The target is a DUF1249 domain-containing protein from Zoogloea.

Target sequence: MKPGEKVLSLEANQAWAKRIYKKLLVVVPDLWEISEYGKSRVEGYGDLNLGVLVVAEGYRRIALSHYWKHDSGDMIPDPDMEIGVYREWEMAEALTYQDMYQYNDVYSGPDGQADRRYYLHCNAFLEKWLEALAEQGHLLRKEK

Starting nanobody, numbered sequentially along its chain: EVQLVESGGGLVQAGGSLRLSCVASGISIGSYDKAWYRQPPGNERDWVATISILGISYADSVKGRFTVSRDNAKNTLYLQMNSLEPEDTATYYCWDMRHNIWGQGTLVTVSS

Modelled complex:
Amino acid sequence: MKPGEKVLSLEANQAWAKRIYKKLLVVVPDLWEISEYGKSRVEGYGDLNLGVLVVAEGYRRIALSHYWKHDSGDMIPDPDMEIGVYREWEMAEALTYQDMYQYNDVYSGPDGQADRRYYLHCNAFLEKWLEALAEQGHLLRKEK
Amino acid sequence: EVQLVESGGGLVQAGGSLRLSCVASGISIGSYDKAWYRQPPGNERDWVATISILGISYADSVKGRFTVSRDNAKNTLYLQMNSLEPEDTATYYCWDMRHNIWGQGTLVTVSS
């Protein structure tokens, strides 16, 4: 792939990001109203944490995560994903993936371009994970 | 060290044009999601335009008048502003969304 080439066609990237956004709002319907942090607990499943990392008009970077406590006392991600979210476009994209074994930054390619493998894997994982979270009954709303 | 430096602001009459520049160092301008925001006096920062792998978009208030572009060889992001109105008066900021790094801003004043 030549430097500067898009990972997929613009239309395919946009369509994928719109699907991810729609699925994200199923789990986090109050995404644009939660100020700092949220937690969803569903019996039989790991707690889902939401962190709001960056706020600007029409854009948020958030983290969705599961953590577990290692015998050492360390909190271990399984996983922690950072997600970029665009309000007017109604799009979301995976930015990073982290677990006990790895840290993947989608935009770690040459000259900070998208790494094709990370782009495809992280967005695919995020989409499937959001589906699973919704099926498990996870829901993050602004505190009433 | 990563740095963004805006320039090209100044005083212009309504109907005029300006081109703002944002020179990046320590990061590549062409490979990361970048945006222009502006802060009118006494107000919050408002979104102006975004350029990313997902496309290019503009706030409704500037569509058709403003154009974002970049020159990878000069590591510079541009905002071409045409048909300026007094409501465009603001400090304009370049933003590297991935690193969450803002420039220091460049003031644009549009007189009637």

Every structure and outcome here is a computer prediction rather than a measurement.

Q: The starting nanobody is the first template. Its CDR1 residues S28 and S31 touch target D111 and G112 respectively. In CDR2, S52 rests on target W89, and G55 grazes L10, Q14 and W89. S28T+S31T+S52T+G55F would impair recognition of the target. True?

A: True, predicted recognition is impaired. F55 meets target Y86, W89 and M91 and T52 shifts to Y86, but T28 and T31 only skim D111. Binder D33 and Y37 lose their hydrogen bonds to the target. The added bulk may unseat the nanobody, though no single replacement can be blamed.

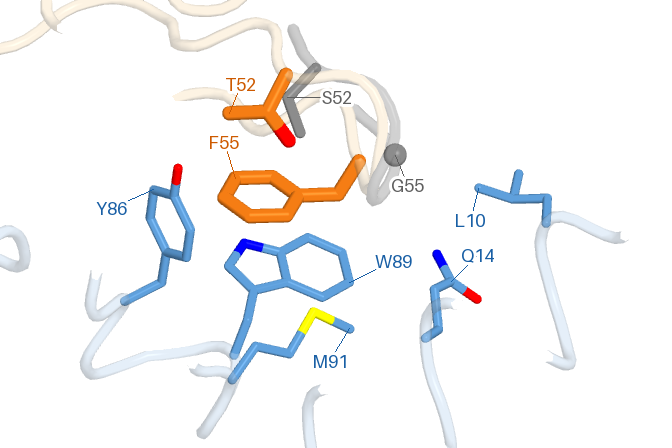
G55F and S52T near target Y86, W89 and M91, with old side chains gray, new ones orange and target residues blue. Dashes in these pictures mark polar contacts in a single prediction; the text goes by what most predictions agree on, which may be fewer bonds.

Q: Binder G55 lies lightly against target L10, Q14 and W89. Does G55V alone favour binding or disfavour it?

A: It strongly disfavours predicted binding, and the variant cannot be placed reliably on the target. This CDR2 turn may need a backbone shape that glycine adopts more easily than other residues.

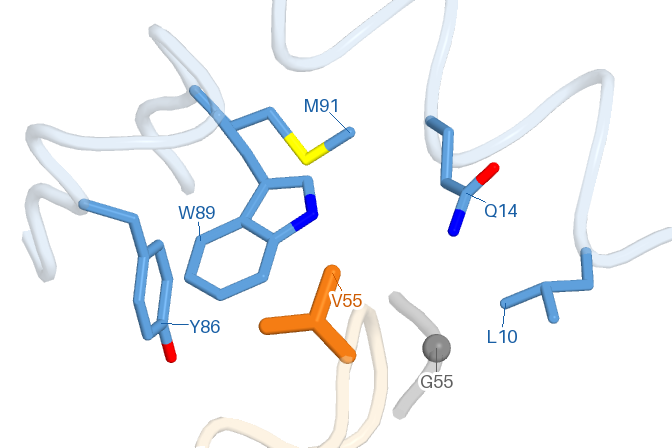
G55V with target L10, Q14, Y86, W89 and M91.

Q: In CDR3, M97 lies against target Y59 and Y86, and its backbone hydrogen-bonds to R61. What is the expected outcome of M97L relative to the template?

A: Binding is likely much impaired. No dependable bound structure emerges, so there are no new contacts to read. Slender, flexible methionine may fit beside the tyrosines where branched leucine cannot.

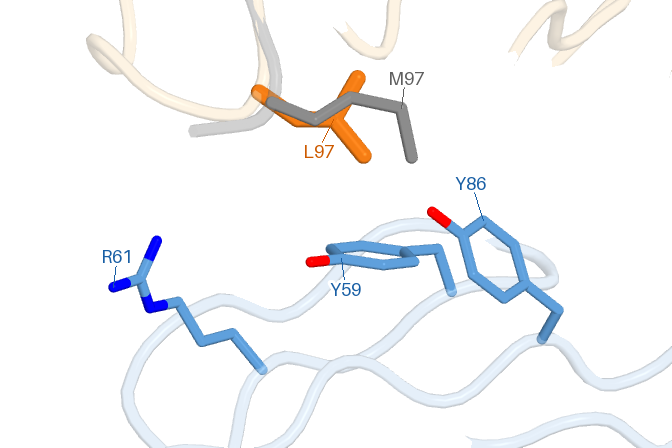
M97L with target Y59, R61 and Y86.

Q: In CDR1, D33 hydrogen-bonds to target Y86 but sits near the acidic E93. In your opinion, does D33G push affinity up or down?

A: Up, as predicted, and this variant becomes the template. G33 makes no lasting contact, while binder Y32 gains a hydrogen bond to target Y59 and touches L95. Relief of charge repulsion probably outweighs losing the bond to Y86 and the one from binder M97 to target R61.

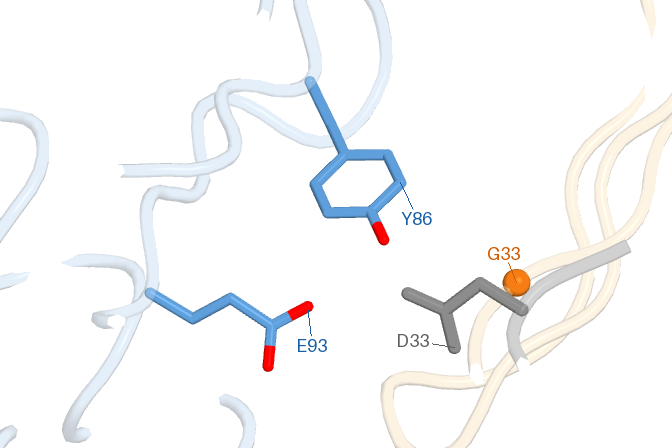
D33G with target Y86 and E93.

Q: Binder S31 touches target G112, and Y32 bonds to Y59 while resting on L95 and Y107. Binder I53 brushes target residues including L10 and Y107, and G55 grazes W89 and its surroundings. How would you characterise the effect of S31K+Y32F+I53T+G55N?

A: Very unfavourable: modelled binding suffers badly. K31 spans target D111 to Q113, T53 stays marginal and N55 meets W89, but F32 lacks the hydroxyl to bond with Y59. Binder Y37 and L54 also lose packing against target E57 and Y86 respectively. Losing the glycine again is a plausible cause, though it is not isolated here.

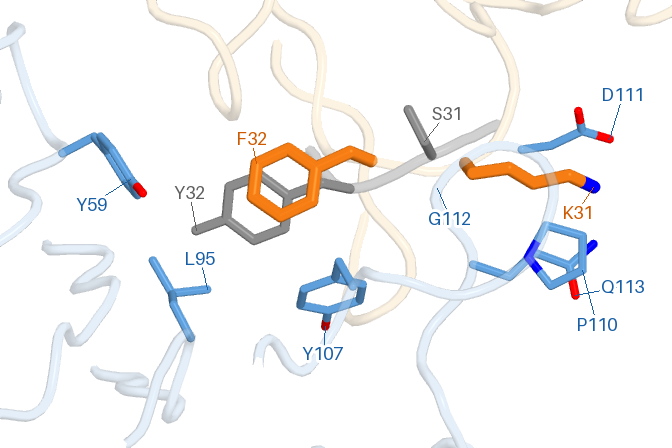
Y32F and S31K near target Y59, Y107, D111 and G112.

Q: In CDR2, S57 leans on target W89. How should the S57W variant rank against the template?

A: Level with it in predicted binding, so the template stays. The tryptophan touches target M91 as well as W89, but the extra contact brings no evident benefit.

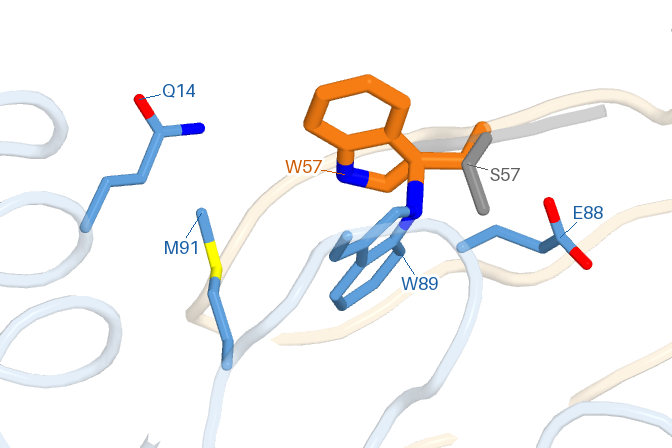
S57W with target Q14, E88, W89 and M91.

Q: In CDR2, L54 nestles among target N13, A17, Y86, W89, M91 and E93, and its backbone bonds to Q14. L54I would impair recognition. True?

A: True, and the predicted loss is large. Isoleucine keeps the backbone bond and the contacts with target Y86, W89 and M91, but loses N13, A17 and E93. Branching closer to the backbone probably leaves this hollow poorly filled, despite the equal size.

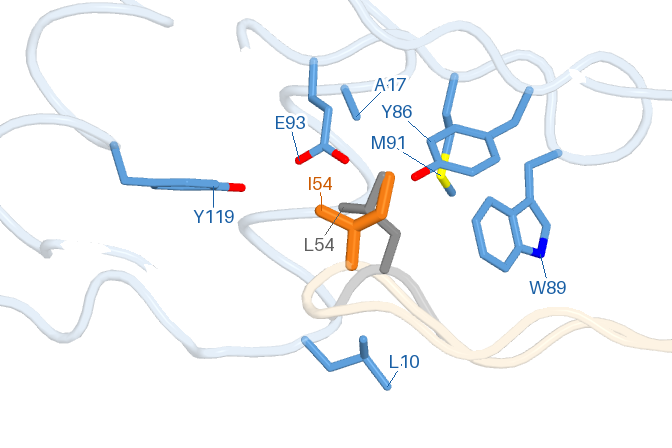
L54I with target A17, Y86, W89, M91 and E93.

Q: Binder S57 still rests on target W89. Does S57L favour binding or disfavour it?

A: It favours predicted binding and gives the new template. Leucine covers target E88 as well as W89, and binder Y32 gains a backbone hydrogen bond with target G112. Since tryptophan brings no gain here, a well-fitting nonpolar shape seems to matter more than bulk.

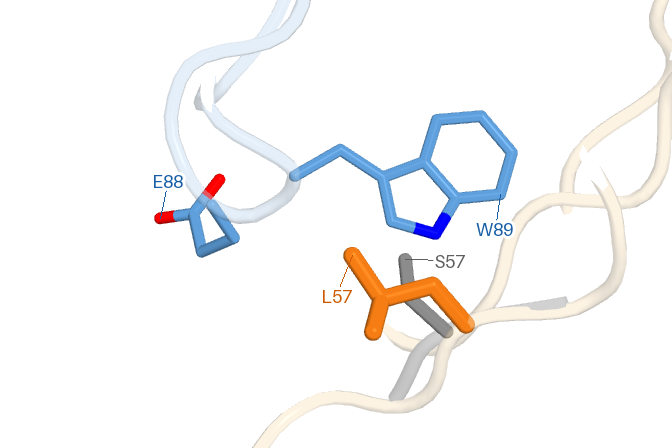
S57L with target E88 and W89.

Q: In CDR3, R98 forms a salt bridge with target D105 and hydrogen bonds with R61 and the backbone of Y107. What outcome do you expect from R98K?

A: Binding is likely comparable, and the template keeps arginine. Lysine preserves these interactions and also lies against target Y107. Either long, positive side chain appears able to serve D105.

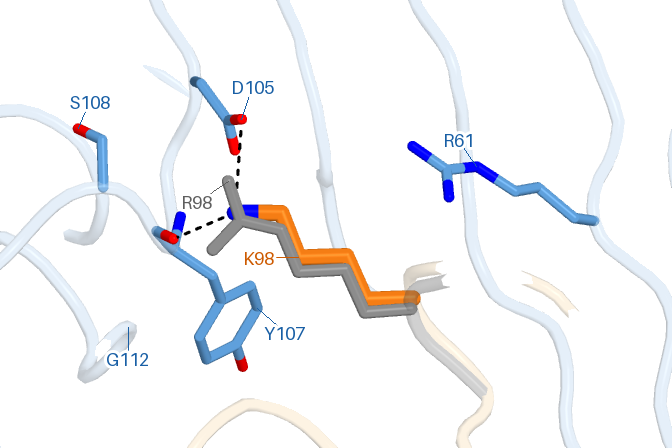
R98K with target R61, D105 and Y107.

Q: In CDR1, G33 and K34 have no stable target contact. CDR2 residue I56 skims target W89, and R98 engages R61, D105 and Y107. Would you say G33P+K34W+I56T+R98K pushes affinity up or down?

A: Up, in the prediction, and all four replacements enter the template. P33 rests on target Y107, W34 makes no lasting contact, T56 still skims W89, and K98 keeps the salt bridge. Binder S31 now hydrogen-bonds to the backbone of target G112 and A114, while Y32 lets go of Y59 and L95. Proline may set CDR1 in a better shape, but only R98K has been tested alone, and it is neutral.

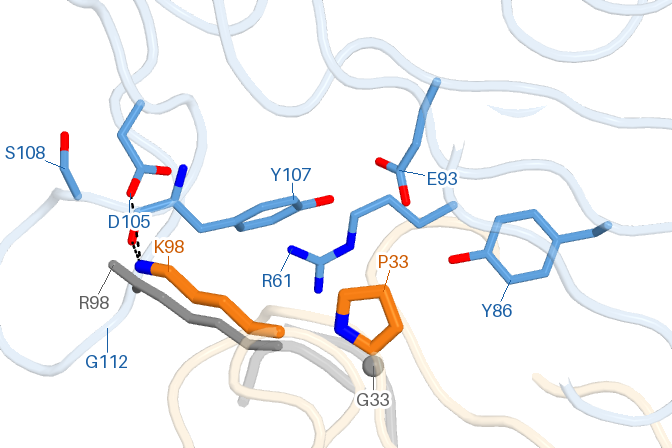
R98K and G33P near target R61, Y86, D105 and Y107.

Q: Binder S28 touches target D111. How would you describe the effect of S28T on its own?

A: Neutral: computed binding is essentially unaltered, and serine stays. Threonine makes the same contact, and its extra methyl group apparently adds nothing useful.

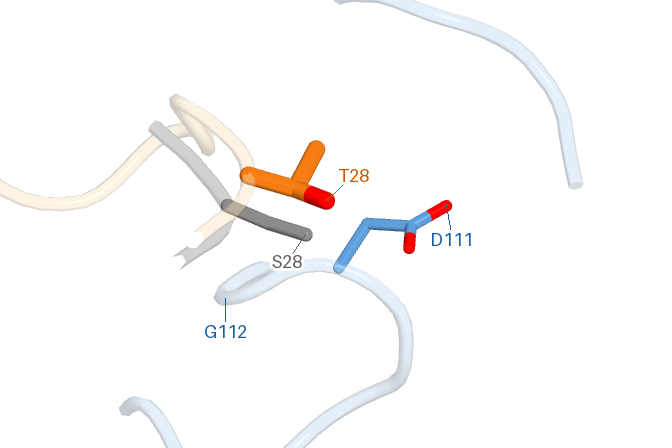
S28T with target D111 and G112.

Q: In CDR2, T50 sits against target W89. Where should the T50Y variant rank beside the template?

A: About level in modelled binding, so threonine remains. Tyrosine keeps target W89 and adds Y86, which binder M97 also gains. However, binder L54 loses Y86, and S31 loses its backbone bond with target G112. The gains and losses may cancel.

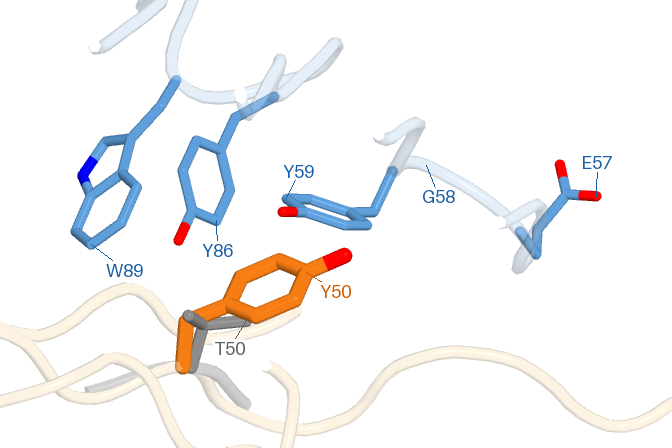
T50Y with target Y59, Y86 and W89.

Q: Binder K98 pairs with target D105 and bonds to R61 and Y107. The reversal K98R would impair recognition. True?

A: Not true; predicted recognition stays steady, and lysine is kept. Arginine makes the same contacts, which suggests that the earlier joint gain comes from positions 33, 34 or 56.

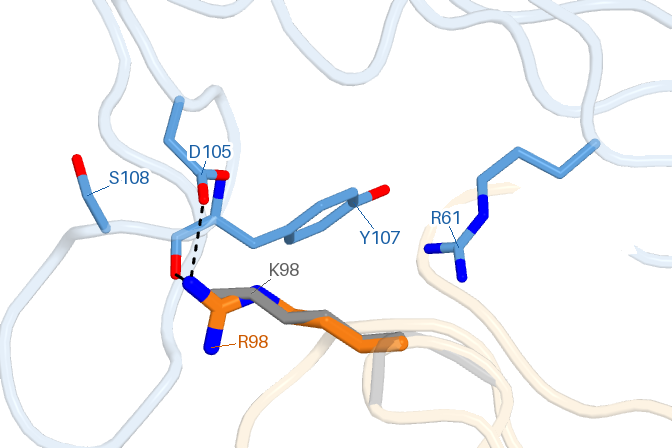
K98R with target R61, D105 and Y107.

Q: Binder T56 only brushes target W89. Does T56A favour binding or disfavour it?

A: Neither, the prediction suggests, and the template is unchanged. Alanine brushes W89 just as lightly, so this side chain probably contributes little.

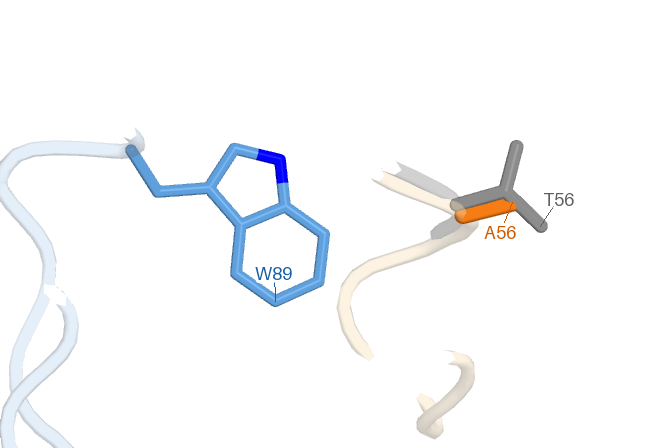
T56A with target W89.

Q: Binder S28 remains beside target D111. What is the expected outcome of S28L?

A: Binding is likely comparable, so the replacement is not kept. Leucine also touches D111, and binder M97 picks up target Y86. An acidic loop residue presumably offers a larger nonpolar side chain little to grip.

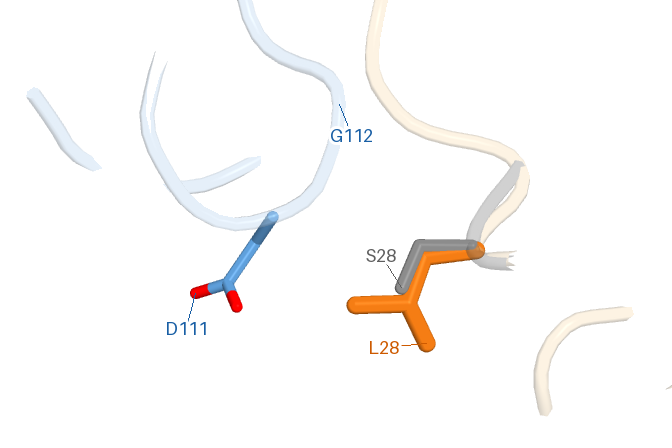
S28L with target D111 and G112.

The best design overall carries D33P+K34W+I56T+S57L+R98K. Its modelled interface is confident, and its predicted binding is far better than that of the start.

Final sequence: EVQLVESGGGLVQAGGSLRLSCVASGISIGSYPWAWYRQPPGNERDWVATISILGTLYADSVKGRFTVSRDNAKNTLYLQMNSLEPEDTATYYCWDMKHNIWGQGTLVTVSS

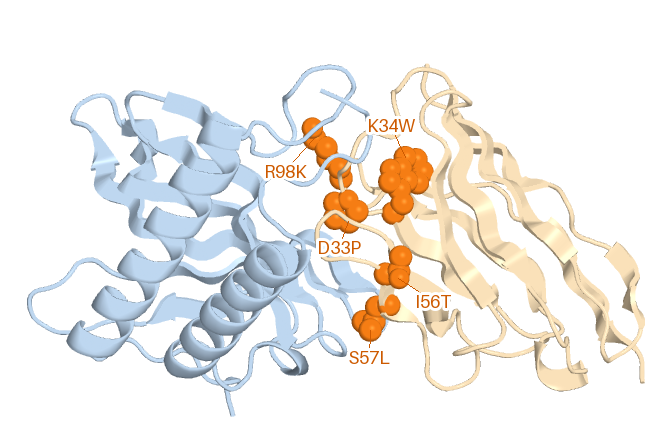
The whole final complex, with the target pale blue, the binder pale orange and side chains that differ from the start as orange spheres.

The predictions favour a binder with closely fitting nonpolar side chains around target Y59, Y86, W89 and M91. That means leucine at binder 54 and 57 and methionine at 97, with glycine kept at 55. They favour a small, uncharged residue at 33, glycine or, together with its companion replacements, proline. Lysine and arginine serve equally at 98, opposite target D105.

Binder S31 holds the backbone of target G112 and A114. Binder Y37 and W47 at target E57, and W95 at V54, A56 and Y59, complete the modelled interface, although none of these three is varied. Positions 28, 50 and 56 tolerate the single replacements tried. The predictions argue against an acid near target E93, against replacing binder G55, and against assuming that similar size makes a swap safe at 54 or 97.